Researcher: This site on PapB, a pilus operon regulator from Enterobacteriaceae, sets a strip of acidic side chains beside a patch of aromatic and aliphatic ones. How does a nanobody accommodate both?

The target is: MDGVVSDYNFFLEKSHCSRIRRGVIKPGILTDEQYELLIELSPVYSSKIIYAMRDYLVAGHPRKTVCERHNVSNGYLSTSLKKLYYTNSVVIRLMQIYKSNHQ

The starting nanobody is: QVQLVESGGGLVQAGGSLKVSCAASGRTYTPLIEAWFRQAPGKEREFVSGIRFSGRTEYADSVKGRFTISRDNTKNTVSLQMDSLKPEDTAVYYCAAADRFRLDITDPGGYDYWGQGTQVTVSS

A model of the two together, with the target as the first chain:
């Protein structure tokens, strides 16, 4: 029982990490319109972290600079970015489905 | 506690210009959306202009090319420069702010804070 639950939880964690990796966004490449859309779709609500992630994803500022400027921890920034990366991974999957249906 | 106070309203002749401003107090971070709405007697409150956290702006069709929204984060103010004013622009002008981002910024129901309004009257 415990071994089966542990294997199941490991599988779920690995699947989630893999999905986040598929949606990773290189800092500085997003347009503001793209970022707005991702924020609309993501469970991220704090103005503070939304402005911080904008500096990273849109403006391309280094993580250390962003954290110091906005008084956010590196852990909070990382956790919040993962929410956007997960959302972006879902968007990419939807795009692939729509492309297949169009073709 | 966020408080918004409009200023700069008044009486102006058609073809003239006026600038209304909105000063914000009681917040620790810039809102995600700031906007101007207006309400003429007997009419519903309507969207005039808005500015997103990104700096991207939006204007109602009736004011495009005549009105310019701007934000000064160092002074916690948002302003609306109104040029080529028409009698139809006569209304109470309200500033509004939202702490939660929504893609549709034209809906008054999406705003958390409202000012008391400033009267703009355009004589013919």
């Amino acid at each position: 029982m415990d071994g089966v639950v542990s294997d199941y939880n490991f599988f779920l964690e690995k699947s989630h990490c893999s999905r986040i990796r598929r949606g990773v966004i290189k800092p500085g490449i997003l347009t503001d319109e793209q970022y707005e859309l991702l924020i609309e779709l993501s469970p991220v609500y704090s103005s503070k972290i939304i402005y911080a992630m904008r500096d990273y994803l849109v403006a391309g500022h280094p993580r250390k600079t962003v954290c110091e400027r906005h008084n956010v921890s590196n852990g909070y920034l990382s956790t919040s970015l993962k929410k956007l990366y997960y959302t972006n991974s879902v968007v990419i999957r939807l795009m692939q489905i729509y492309k297949s249906n169009h073709q | 506690q966020v408080q918004l106070v409009e200023s700069g309203g008044g009486l102006v002749q058609a073809g003239g210009s006026l600038k209304v401003s909105c000063a914000a107090s009681g917040r620790t971070y810039t809102p995600l959306i700031e906007a101007w709405f207006r309400q003429a007697p007997g009419k519903e409150r309507e969207f005039v202009s808005g500015i997103r956290f990104s700096g991207r702006t939006e204007y109602a069709d009736s004011v495009k090319g005549r009105f310019t929204i701007s934000r000064d984060n160092t002074k916690n103010t948002v302003s609306l420069q109104m040029d080529s004013l028409k009698p139809e622009d006569t209304a109470v002008y309200y500033c509004a702010a939202a702490d939660r981002f929504r893609l549709d910024i034209t809906d008054p129901g999406g705003y958390d804070y409202w000012g008391q309004g400033t009267q703009v009257t355009v004589s013919s």

Modeller: Its CDR1 meets the target's helix around S47 to Y51, while CDR2 and CDR3 lie along the acidic stretch from D32 to E40. Numbering is sequential along each chain, with no antibody scheme. All structures and binding effects here come from prediction, not laboratory measurement.

Researcher: What does the binder edit R52→E do?

Modeller: Computed binding goes down sharply. R52, in CDR2, only grazes the target's E36, and the variant has no reliable placement. A negative charge this near the acidic strip is probably repelled.

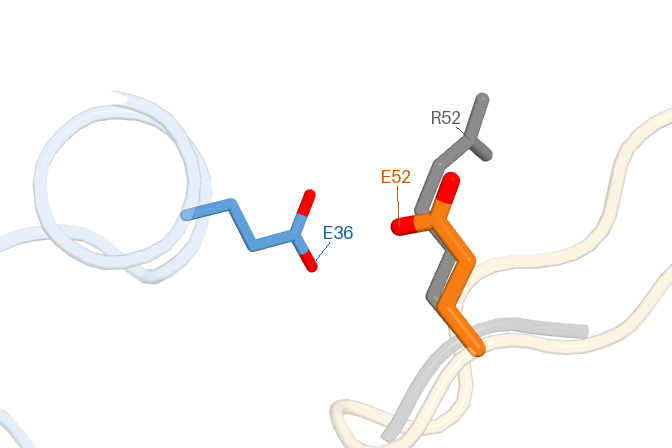
R52→E beside the target's E36, with the old side chain gray, the new one orange and target residues blue. Here and below, any dashes link polar atoms that lie close in one sampled model; the discussion ignores those that don't recur across predictions.

Researcher: And R56→G, in the same loop?

Modeller: The predicted effect is negative. R56 rests against the target's E33 and forms a salt bridge with E36. Glycine can do neither, which may explain why the pose becomes uncertain.

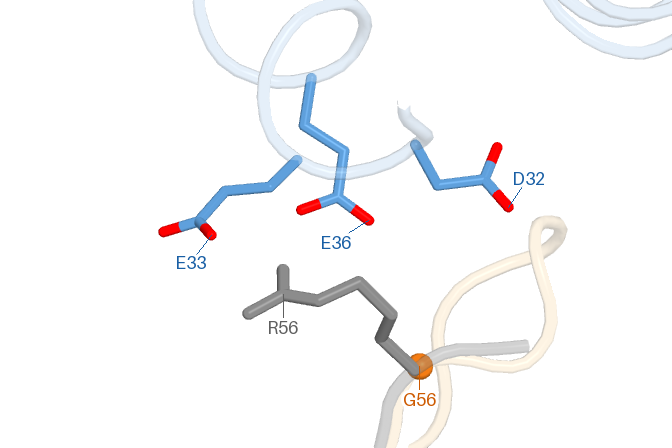
R56→G, overlaid on the earlier pose, near the target's D32, E33 and E36.

Researcher: What about L32→F + R100→K + F101→L + R102→N?

Modeller: The set is predicted to be deleterious. Originally, the binder's L32 touches the target's S47, I50 and Y51, R100 meets Y45, F101 covers E36 and I39, and R102 brushes E40. The variant has no dependable pose, and no single edit can be blamed.

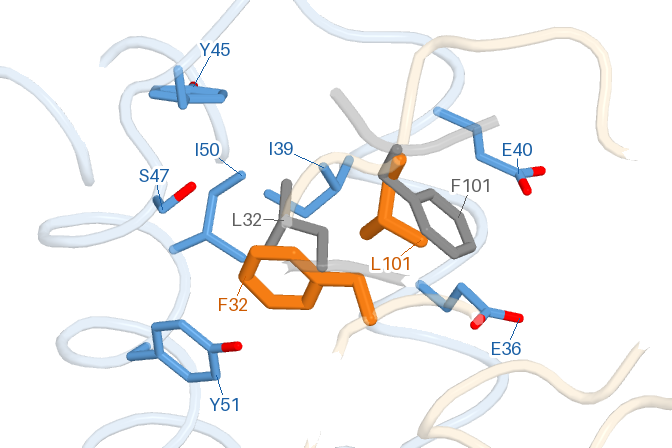
L32→F and F101→L with the target's E36, I39, S47, I50 and Y51.

Researcher: How does T30→I + L32→I + D99→T + L103→E fare?

Modeller: The modelled interaction gets much weaker, with no clear pose. The binder's T30 and L32 originally lean on the target's Y51, D99 skims Y45 and S47, and L103 lies against L37 and E40. A glutamate beside E40 is one suspect, but it is not isolated.

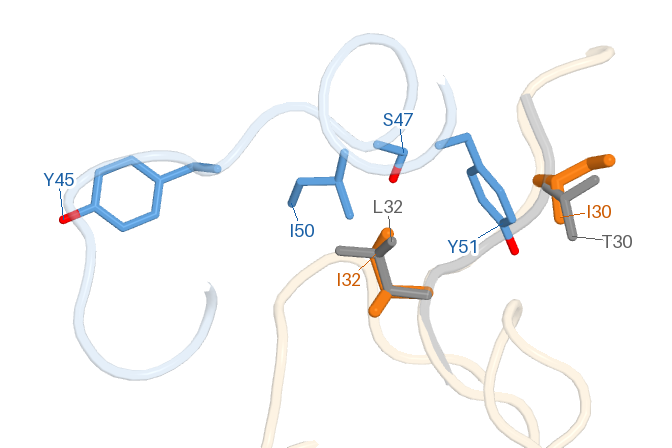
T30→I and L32→I, overlaid on the earlier pose, near the target's S47, I50 and Y51.

Researcher: And R52→W + S54→G + R56→E + F101→I?

Modeller: These are expected to reduce affinity greatly, so the starting nanobody remains the best design so far. All the replaced residues border the target's E36. The edits remove S54's hydroxyl, which hydrogen-bonds to it, and reverse the charge of its partner R56. That plausibly hurts, though no trustworthy pose emerges to show it.

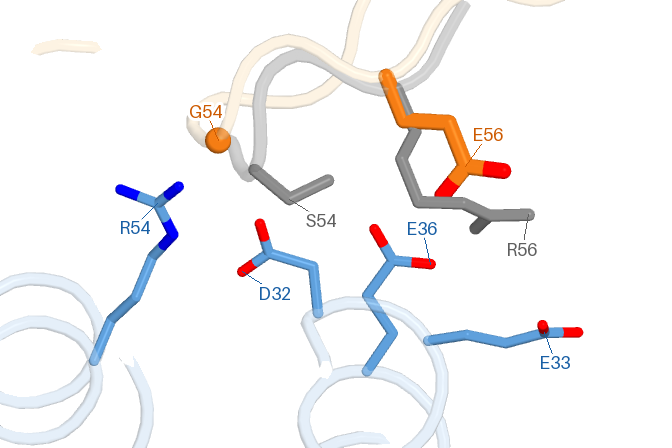
R56→E and S54→G, overlaid on the earlier pose, near the target's D32, E33, E36 and R54.

Researcher: What happens with S54→T?

Modeller: Computed binding goes up, and the edit is kept. Threonine preserves serine's contact with the target's D32, its hydrogen bond to E36 and its backbone bond to R54. It also rests against R54, while the binder's T30 gains a backbone hydrogen bond to S47. The added methyl may make the fit snugger.

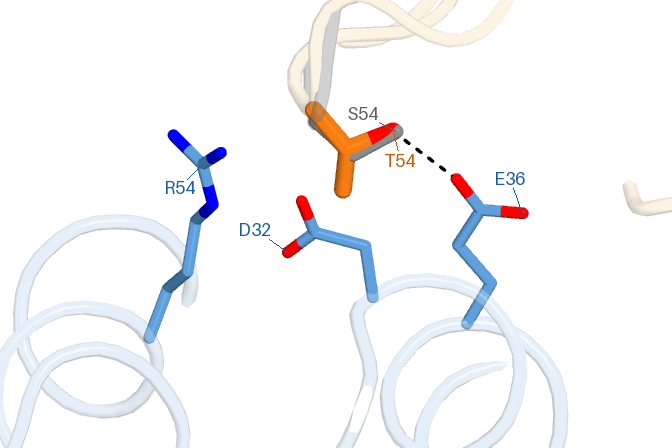
S54→T among the target's D32, E36 and R54.

Researcher: Next, F101→Y in CDR3?

Modeller: The modelled interaction gets weaker, so phenylalanine stays. Tyrosine still touches the target's E36 and I39 and also reaches E40. Its hydroxyl finds no hydrogen bond to the target, so it may lose water without compensation.

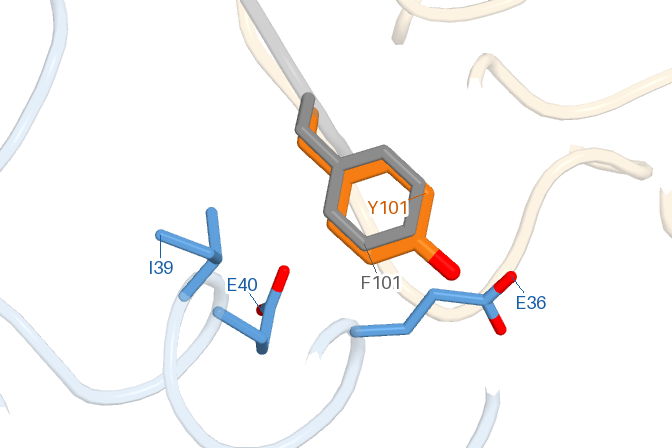
F101→Y beside the target's E36, I39 and E40.

Researcher: What about T30→W in CDR1?

Modeller: It is predicted to be beneficial and joins the best design so far. Tryptophan retains the backbone bond to the target's S47 and adds contact with Y51. The binder's Y29 now settles against K48 and Y51 and hydrogen-bonds to H70, although T54 no longer leans on R54. The broad ring seems to seat CDR1 more fully on this helix.

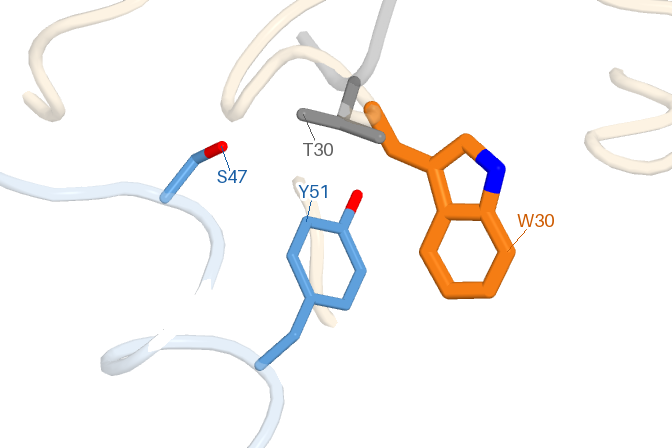
T30→W with the target's S47 and Y51.

Researcher: And T54→Y?

Modeller: The predicted effect is strongly negative. Like threonine, tyrosine touches the target's D32 and hydrogen-bonds to E36. But CDR1 loses its backbone bonds from W30 to S47 and from P31 to Y51, and L32 leaves S47. Despite new contacts, including a salt bridge from the binder's R56 to E33, the bulky ring appears to shift the nanobody unfavorably.

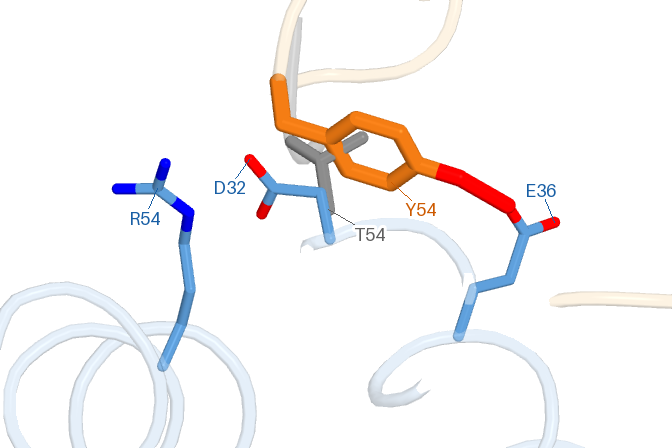
T54→Y near the target's D32, E36 and R54.

Researcher: What does P108→L do?

Modeller: It is predicted to be neutral and is not retained. Neither side chain at this CDR3 position makes lasting contact with the target.

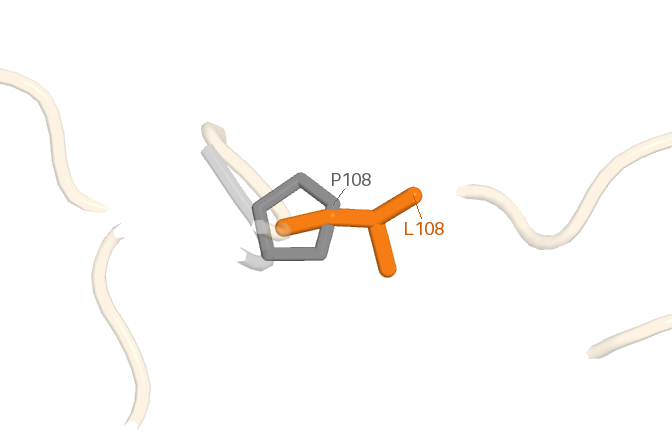
P108→L, with no target residue close enough to draw.

Researcher: And E34→D + L103→S + D107→N + G110→A?

Modeller: Together they are expected to enhance affinity, and all are carried forward. Only position 103 steadily touches the target. Serine gives up leucine's packing against L37 and E40, keeps the backbone bond to E40 and adds a side-chain hydrogen bond to it. Meanwhile the target's I39 trades the binder's F101 for F53. A hydroxyl suits a carboxylate, but the credit belongs to the whole set.

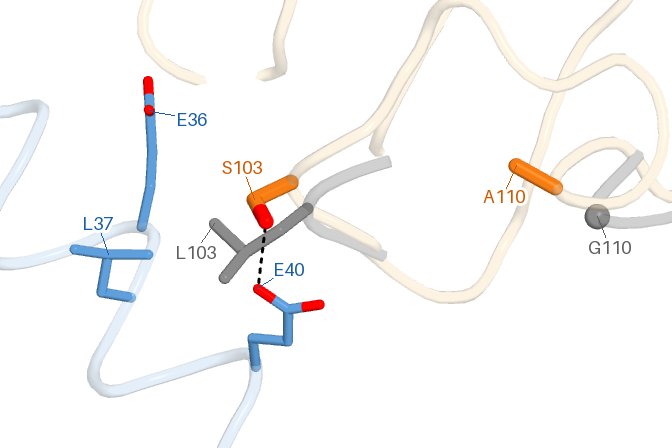
L103→S and G110→A, with the target's E36, L37 and E40.

Researcher: What about T54→E?

Modeller: Computed binding drops steeply. The hydrogen bond to the target's E36 disappears, and the new carboxylate sits close to both D32 and E36, where repulsion is likely. The binder's R52 also loses contact with E36.

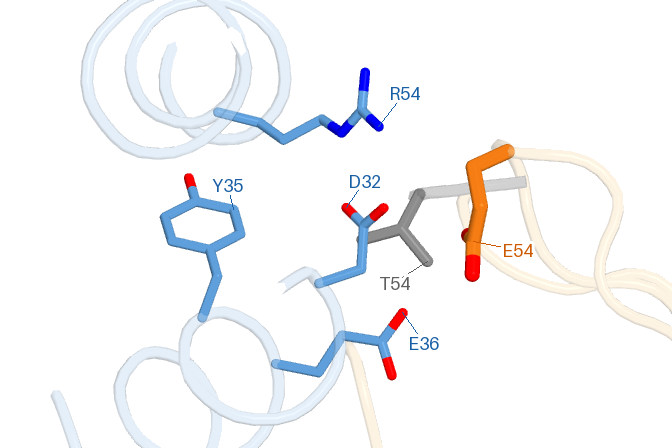
T54→E near the target's D32, Y35, E36 and R54.

Researcher: And G55→D?

Modeller: Computed binding is about unchanged, so glycine stays. Glycine has no steady contact, and aspartate just grazes the target's R54. Nearby contacts reshuffle: the binder's T54 regains R54, while R52 leaves E36 and R56 leaves D32. The charge may be tolerated because it lies toward a basic residue.

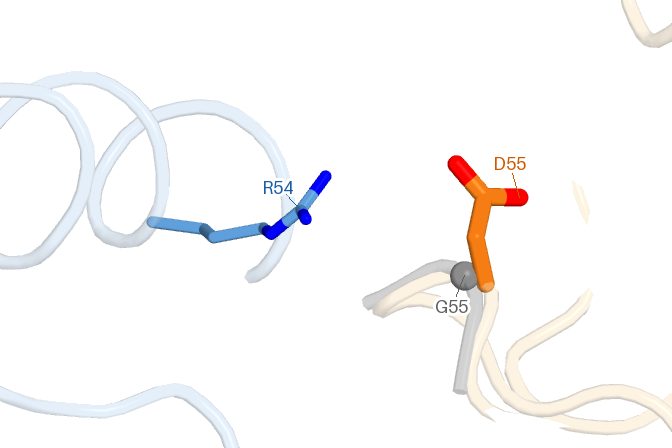
G55→D beside the target's R54.

Researcher: How does L32→M + T54→A + R56→M + R102→Q fare?

Modeller: The modelled interaction gets far weaker. The target's E36 loses its hydrogen bond from T54 and its salt bridge from R56, while position 102 still only brushes E40. The binder's M32, W30 and P31 all lose their hold on Y51. Both halves of the interface suffer, and the causes cannot be separated.

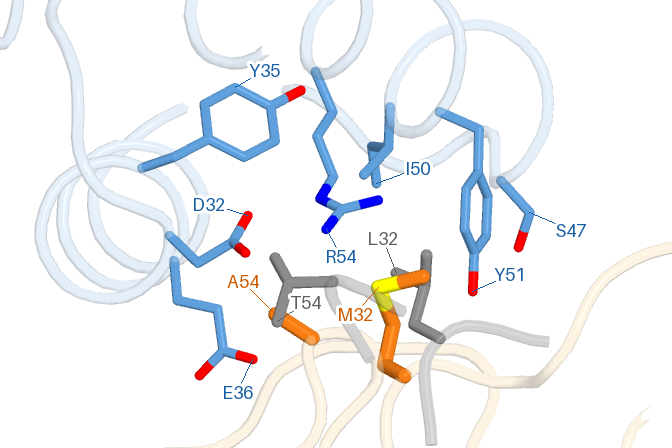
L32→M and T54→A with the target's D32, E36, S47, I50 and Y51.

Researcher: What about I105→L?

Modeller: The predicted effect is negligible, and isoleucine remains. Neither isomer engages the target consistently from this part of CDR3.

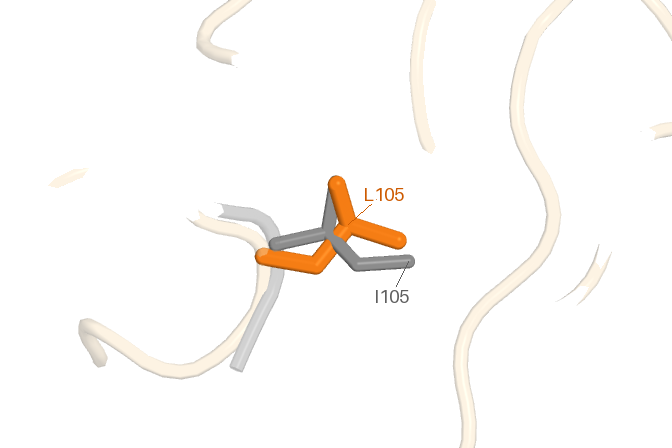
I105→L, with no target residue within drawing range.

Researcher: And G109→A?

Modeller: It is expected to leave affinity much the same and is not adopted. This CDR3 position has no persistent target contact, with or without the methyl.

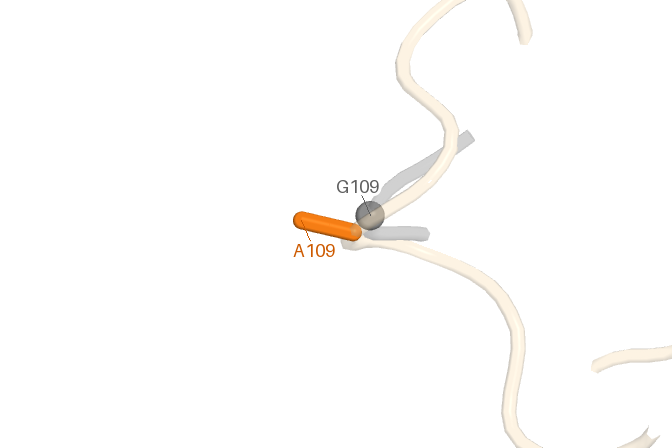
G109→A, with no target residue near enough to show.

Researcher: What does F53→W do in CDR2?

Modeller: It is predicted to be strongly deleterious. F53 nestles among the target's Y35, E36, I39, I50 and Y51. Tryptophan gains contact with R54 and a hydrogen bond to E36, but loses I39. The binder's W30 also loses its bond to S47 and its packing against Y51, bonding to Y51 through its backbone instead. The larger ring probably fits poorly and displaces CDR1.

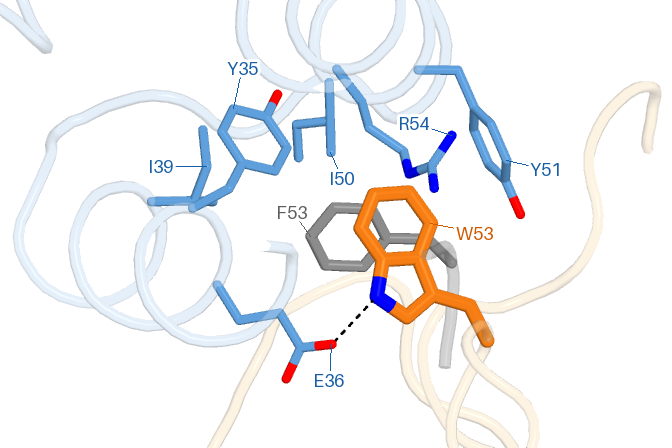
F53→W among the target's Y35, E36, I39, I50, Y51 and R54.

Researcher: Which design comes out best overall?

Modeller: The one carrying T30→W + E34→D + S54→T + L103→S + D107→N + G110→A. Its predicted binding is far better than the start's, and its interface is modelled with confidence.

Its sequence is: QVQLVESGGGLVQAGGSLKVSCAASGRTYWPLIDAWFRQAPGKEREFVSGIRFTGRTEYADSVKGRFTISRDNTKNTVSLQMDSLKPEDTAVYYCAAADRFRSDITNPGAYDYWGQGTQVTVSS

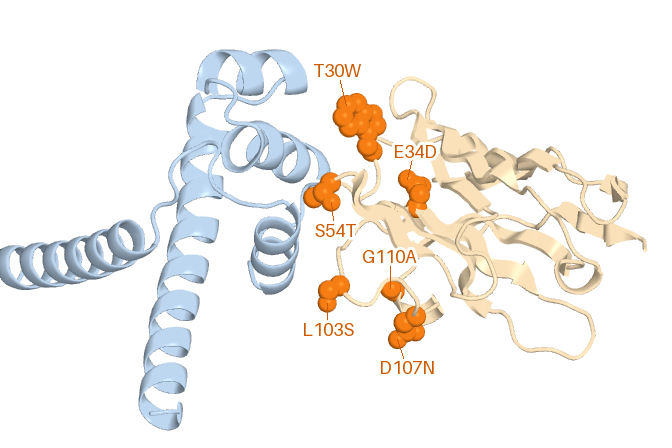
The final complex, with the target pale blue, the binder pale orange and side chains that differ from the start as orange spheres.

Researcher: So what does this target want from a binder?

Modeller: The predictions favor aromatic and aliphatic cover around the target's I50 and Y51, from the binder's Y29, W30, L32 and F53, supported by CDR1 backbone bonds to S47 and Y51. For the acidic strip, they favor arginines at binder positions 52 and 56 and a small hydroxyl side chain at 54, preferably threonine, all meeting the target's E36. In CDR3, F101 covers E36, R100 meets Y45 and S103 bonds to E40, though that serine's benefit is not isolated.

They disfavor acids at binder positions 52 and 54, removing the arginine at 56, oversized rings at 53 and 54, and tyrosine at 101. An added contact is no guarantee of better predicted binding, especially when CDR1 loses its seat in exchange.